# Minibinder design review: the Variovorax YbjN domain-containing protein

Target sequence: MPSFLFFRKGGLDTDSEDFPGLVSVAAYLKQLSAQEHERKPTDADGFLRELDAVPWSELMAAWLVEQAGPLPALVLCTGDMKVQLGVSGIFHEQLHYYQCTFNREVKKGWFSKETQNLSFEIHAREDVAGLVRQFVQGSFDALADEARRIGQNFVA

Starting binder: MTKEELLEYSRAVKKFILEALKDPDDNSEETRRLKEEATKELRKVVRKKAQFYAENNGFLNRFLQ

Modelled complex:
């Protein structure tokens, strides 16, 4: 199954000018708005390169000003959008970790669906990379099990 | 927790964080303690928002399509 990535800006308002980091956030968001497609094909290394390229510390500063809506996140998804791994870099003062969500639609019966929604914190980038690789491999049960094992403040 | 309760809590933590960071040259022990407390509250806000939106709007970009 091919994987895709997109950036979710959440509740950020690019018109806010109160913090120095907003220049780099505005530049990043302008880059995203110039793209023709909402999402793009990716492999694990492509997602991880983009994860490192996002200006997380500046985004956190801007998000603290705005605080509307969900966290800014880089999202790894399937083509049908039914399985998603969202990763937010929480880089602020002494905080340096990834807030993660894992969401998938699961059929309950012929005519009903329900969602599994996991939330957890990962401190080591190598652990995030492991989850990203499991996602691209389509190993979603293994991903959920690993998130429960290594994630801090895990919530199902 | 309702969306409105989460937003009020988030705004209170925002004010706390901005107060703790208002003077970047202040290295007093009191300011360091305020920053530490604000950081703990920020981690809680981040966690609560991640869970709330995962449960209620987990596919936000999909929802907006």
């Amino acid at each position: 199954m091919p994987s895709f990535l997109f950036f979710r800006k959440g509740g950020l308002d690019t018109d806010s000018e109160d913090f120095p980091g907003l220049v780099s956030v505005a530049a990043y968001l302008k880059q995203l708005s110039a793209q023709e497609h909402e999402r793009k094909p990716t492999d694990a290394d492509g997602f991880l390169r983009e994860l490192d390229a996002v200006p997380w510390s500046e985004l956190m500063a801007a998000w603290l000003v705005e605080q509307a809506g969900p966290l800014p996140a880089l999202v790894l998804c399937t083509g049908d959008m039914k399985v998603q791994l969202g990763v937010s870099g929480i880089f602020h003062e002494q905080l340096h970790y990834y807030q993660c969500t894992f969401n998938r639609e699961v059929k309950k019966g012929w005519f009903s669906k329900e969602t599994q929604n996991l939330s957890f914190e990962i401190h080591a980038r190598e652990d995030v990379a492991g989850l990203v690789r499991q996602f691209v491999q389509g190993s979603f049960d293994a991903l959920a099990d690993e998130a429960r094992r290594i994630g801090q403040n895990f919530v199902a | 927790m309702t969306k409105e309760e989460l937003l009020e809590y988030s705004r209170a933590v925002k004010k706390f964080i901005l107060e703790a960071l208002k003077d970047p040259d202040d290295n007093s022990e009191e300011t360091r303690r305020l920053k530490e407390e604000a950081t703990k509250e920020l981690r809680k806000v981040v966690r609560k928002k991640a869970q709330f939106y995962a449960e209620n709007n987990g596919f936000l970009n999909r929802f907006l399509q």

All structures and binding outcomes described here were computed, and none was measured.

## The binder's C-terminal loop and helix 2

Round 1, L21F+N57W+R62A, was predicted to improve binding and became the parent. Binder N57 had lacked a steady partner, whereas W57 lay against target K82, Q84, N103, R104 and T115 and hydrogen-bonded to Q84. Binder F21 rested on target E93, and A62 gave up target M81. The pose shifted, with binder N61 gaining hydrogen bonds to target Q84 and the M81 backbone. Added burial may have helped, though no edit was isolated.

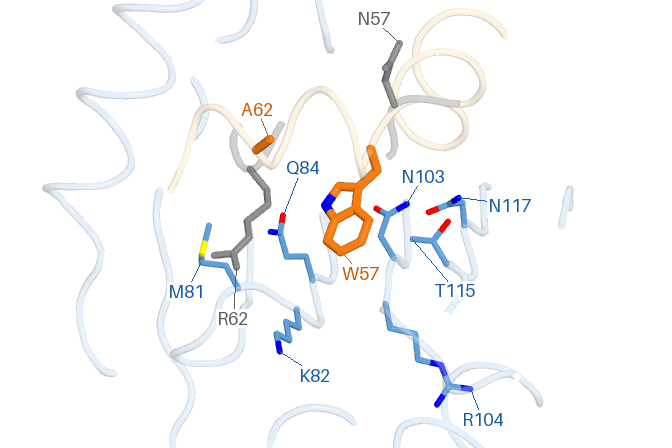
N57W+R62A, with old side chains in gray, new ones in orange, and target residues including M81, Q84 and N103 in blue. Only one of the repeated predictions is pictured each time, with dashes for its possible hydrogen bonds; the text goes by what most predictions agree on, which may be fewer bonds.

In round 2, K49G+L64V had a positive predicted effect and was carried forward. Glycine surrendered the lysine's contact with target W63 and its hydrogen bonds to the target Q67 and G69 backbones. Binder residue 64 exchanged target E36 for L29, keeping L32. Binder K14 now reached target W63, and binder L18 met target L64, possibly compensating.

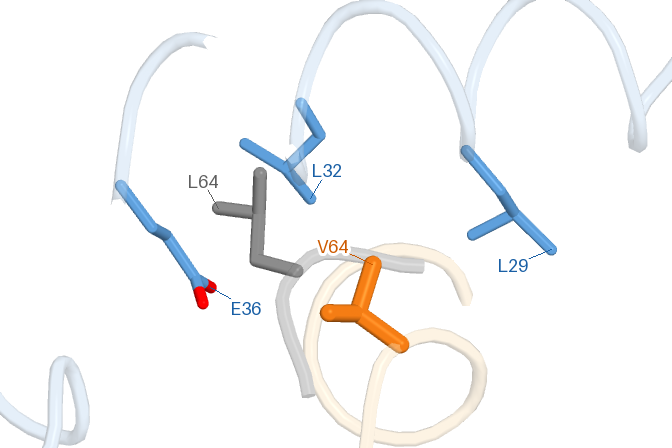
L64V near target L29, L32 and E36, with the old binder overlaid on the new pose.

Round 3, F21Y+A50I, was predicted to impair binding severely and was dropped. Binder Y21 lost target H92, while I50 added target L71 to its Q99 contact. The pose moved, breaking hydrogen bonds from binder R43 to target H123 and from binder Y53 to target R8. The branched isoleucine may have displaced helix 2.

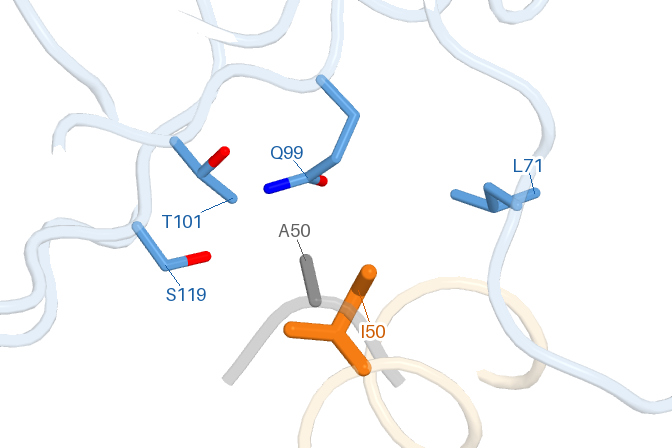
A50I among target L71, Q99, T101 and S119.

For V46G+W57N in round 4, the predicted effect was strongly negative, so the parent stayed. Binder V46 had nestled against target L71, I90 and Q99, and W57 had covered the surface around target Q84. The variant could not be placed reliably, leaving its contacts unknown. Glycine removes a hydrophobic side chain and tends to destabilize helices, but the tryptophan's loss could also have mattered.

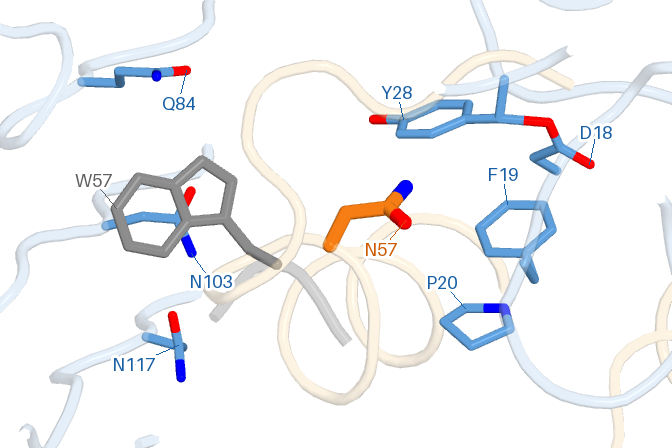
W57N near target Q84, N103 and N117, with the variant overlaid on the parent's pose.

Round 5 brought R47Q+Q51H, which was predicted to impair binding and was not kept. Binder Q47 still touched target N153, and H51 still touched target V155. The arginine's salt bridge to target E121 disappeared, however, making lost charge pairing the likeliest explanation.

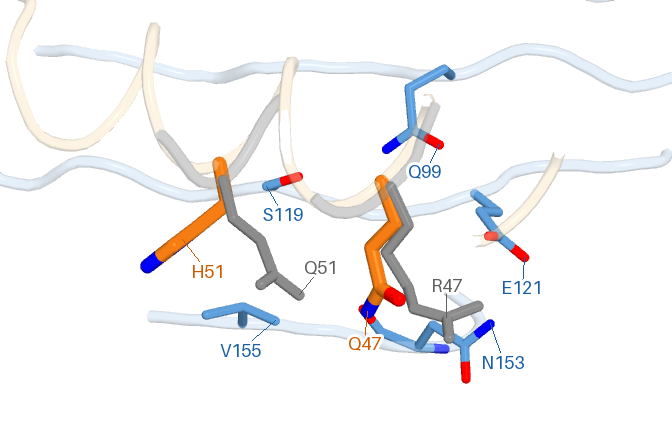
R47Q+Q51H beside target E121, N153 and V155.

In round 6, L60E+V64N had a negative predicted effect and was discarded. Binder L60 had leaned on target Y28, and V64 on target L29 and L32. In the altered pose, the glutamate found no lasting partner and the asparagine only grazed target F6, suggesting that the loop benefited from hydrophobic side chains.

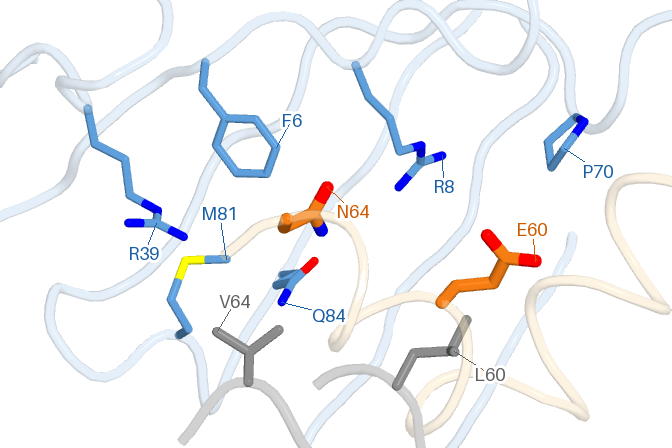
L60E+V64N with target F6, R8, M81 and Q84, the old binder overlaid on the new pose.

## Around target E121, Q84 and W63

Round 7, R43H+N61Q, left predicted binding about the same, and the parent was retained. Binder H43 replaced the salt bridge to target E121 with a hydrogen bond, lost the bonds to target H123 and Q152, and added packing against target L95. Binder Q61 preserved the asparagine's hydrogen bonds. Binder R47 also lost its salt bridge, so the contacts did not readily explain the neutral result.

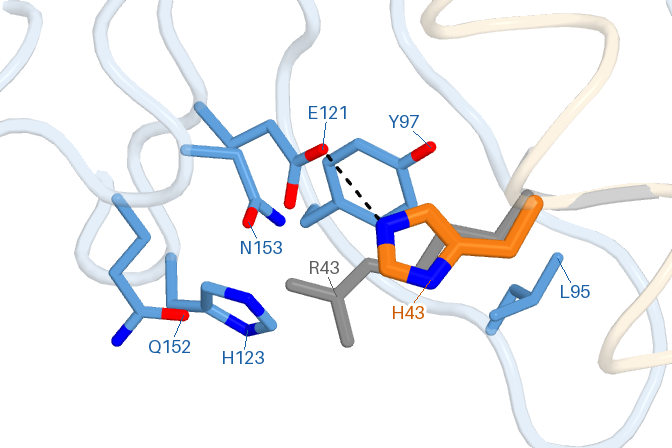
R43H among target L95, Y97, E121, H123 and Q152.

With V45L+W57G in round 8, binding was predicted to improve, giving a new parent. Binder L45 settled against target W63, which valine had scarcely reached. Binder G57 shed the tryptophan's broad contacts but hydrogen-bonded to target Q84 through its backbone. The pose shifted, bringing binder F59 onto target A73 and G86. Leucine's reach, a more flexible loop, or both may have been responsible.

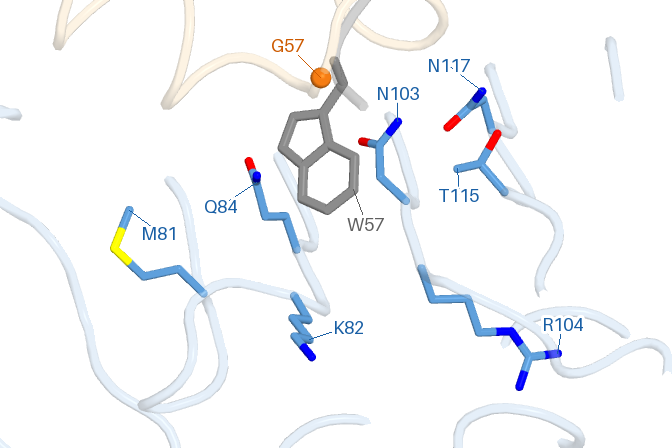
W57G near target K82, Q84, N103 and T115.

Round 9, K14F+R43H, had a strongly negative predicted effect and was rejected. Binder F14 still touched target W63 and L64 but could not reproduce the lysine's hydrogen bonds to the target W63 and E66 backbones. The pose moved, and binder L7 and L18 lost contacts. Binder H43 behaved as in round 7, which cast suspicion on K14F, although the parent had since changed.

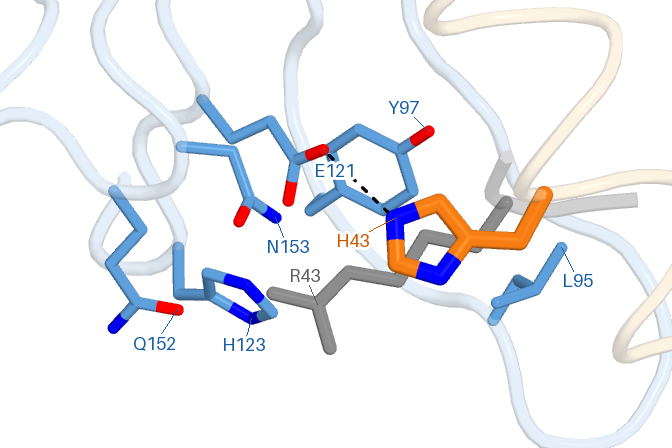
R43H facing target Y97, E121 and H123.

In round 10, K14E+R43Q+F63Y was predicted to impair binding greatly, leaving the parent in place. Binder E14 traded the lysine's backbone partners for target Q67, and binder L7 and L18 again lost contacts. Binder Q43 kept its packing but none of the arginine's polar bonds, while Y63 left target L29 and P70 for R8. Any of these changes could have contributed.

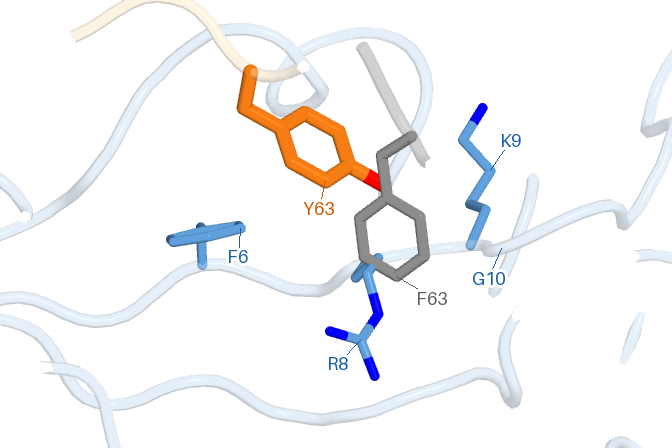
F63Y near target F6, R8 and K9, with the old binder overlaid on the new pose.

The predicted effect of round 11, R43D+L45Y, was negative, and neither edit was kept. Binder D43 hydrogen-bonded to target Y97 but put a negative charge beside target E121, formerly the arginine's salt-bridge partner. Binder Y45 maintained contact with target W63, so repulsion seemed the more plausible cause.

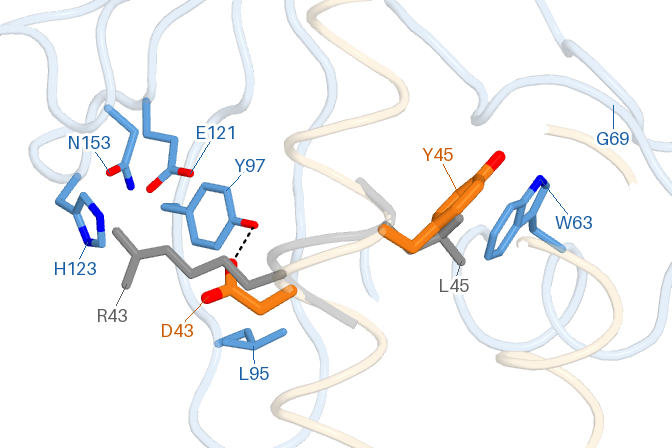
R43D+L45Y with target W63, Y97 and E121.

## The target's strands, from F6 to I90

Round 12, R32K+R47A+L60F, was predicted to impair binding and was set aside. Binder residue 32 had no stable target contact before or after. Binder A47 forfeited the salt bridge to target E121, and F60 left the site that leucine had occupied among target F6, V75, C77 and Q84. Either loss might account for the result.

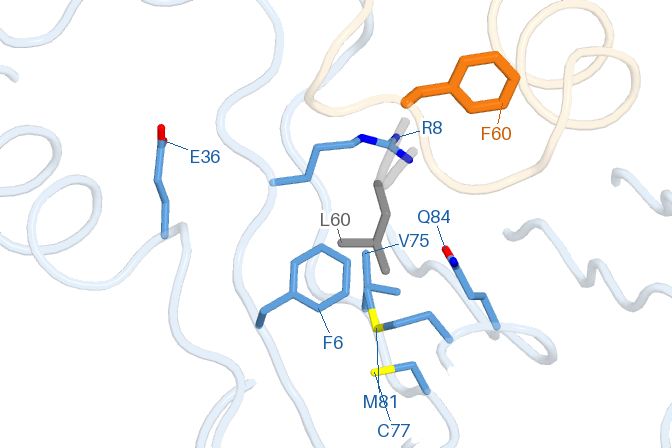
L60F with target F6, V75, C77 and Q84.

L42F+L60F, in round 13, had a negative predicted effect and was not adopted. Binder F42 kept target H92 and L95 and added target W63 and L64. Binder F60 moved to target M81 and K82, and as in round 12, the backbone hydrogen bonds from binder residues 57 and 60 to target Q84 disappeared. The ring probably fitted the leucine's site poorly.

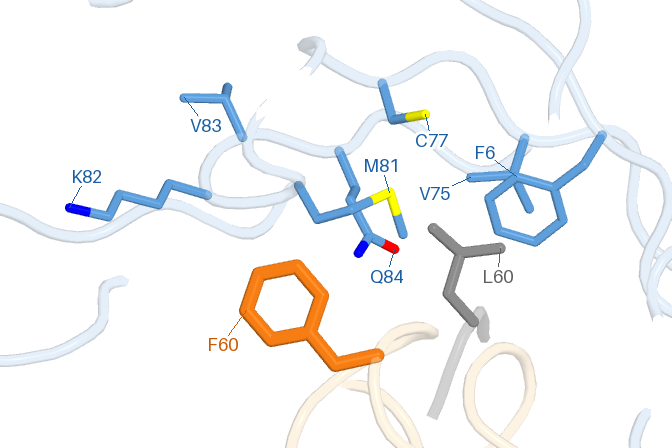
L60F with target F6, M81, K82 and Q84.

In round 14, V46Y+Y53V was predicted to impair binding, and the parent stood. Binder Y46 spread to target M60, W63 and L95 but lost Q99, while V53 no longer reached target P70. Crowding at binder position 46 or lost aromatic packing at 53 could explain this.

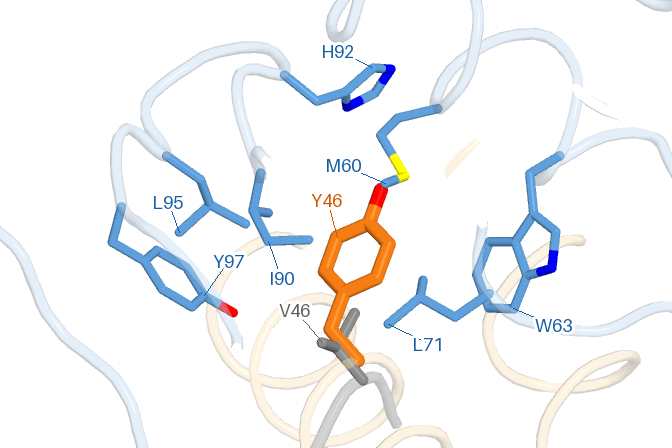
V46Y among target M60, W63, L71, I90 and L95.

## Both binder helices near target L64 and H92

Round 15, L7Q+F21H, was essentially neutral for predicted binding and was not carried forward. Binder Q7 only brushed target A68, where leucine had packed, and H21 kept target E93 but lost H92. These contacts apparently contributed little.

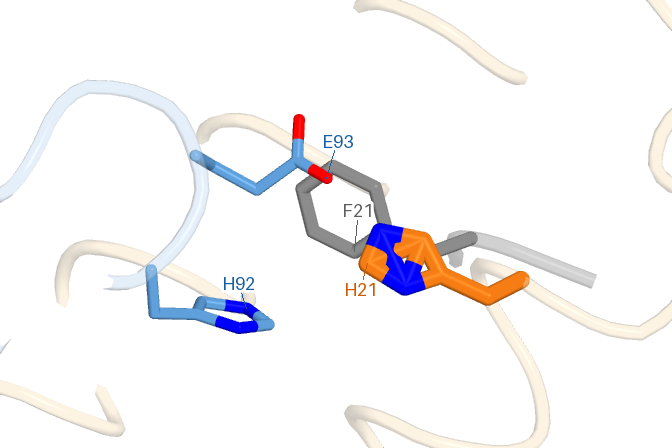
F21H beside target H92 and E93.

For round 16, I17V+G49K, the predicted effect was positive, and the variant became the parent. Binder V17 maintained contact with target L64, and the restored K49 lay against target W63. Lysine offers aliphatic packing and suits a helix better than glycine. Yet its removal had accompanied a gain in round 2, so its value may have depended on the pose, or the companion edits may have driven the results.

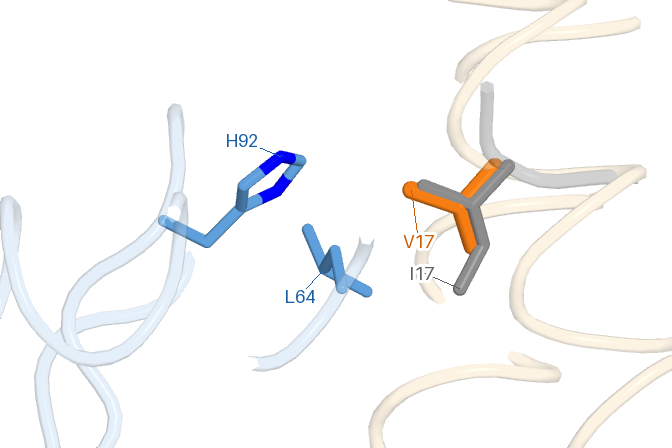
I17V near target L64 and H92.

Round 17, V17H+V46L, was predicted to impair binding sharply and was dropped. Binder H17 left target L64 to hydrogen-bond with H92, while L46 gained target M60 and W63 but lost Q99. Binder F21 and L42 both lost target H92. A polar ring in a hydrophobic patch, extra bulk at position 46, or both may have disturbed the packing.

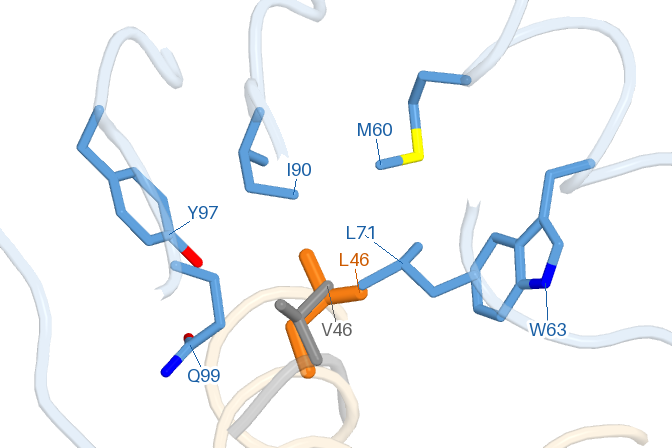
V46L among target M60, W63, L71, I90 and Q99.

## The whole interface

The best design came from round 16 and was predicted to bind far better than the start. It carried I17V+L21F+V45L+N57G+R62A+L64V.

Final binder: MTKEELLEYSRAVKKFVLEAFKDPDDNSEETRRLKEEATKELRKLVRKKAQFYAENGGFLNAFVQ

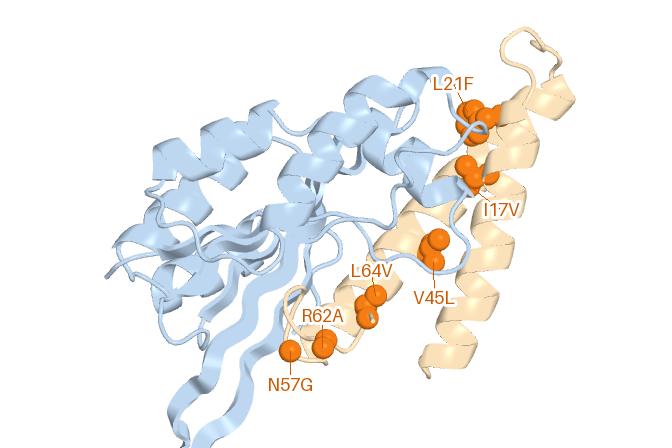
The final complex, with the target in pale blue, the binder in pale orange, and side chains differing from the start as orange spheres.

Because edits always came in groups, preferences at single positions remain inferences. On helix 2, the predictions favored binder R43 and R47 beside target E121, although histidine at 43 was tolerated once. They also favored compact binder V46 and A50 against the target's strands, L42 on target H92 and L95, and L45 and K49 along target W63.

On helix 1, they favored binder K14 donating hydrogen bonds to the target backbone, with aliphatic V17 and L18 against target L64. In the loop, the preferred arrangement had binder G57 bonding to target Q84, F59 over target A73 and G86, and L60 among target F6, V75 and C77.

Variants were predicted to bind less well when they placed acidic residues at binder positions 14, 43 or 60, removed the charge at 14 or 47, changed the size of V46, enlarged A50, or introduced histidine at 17 or phenylalanine at 60.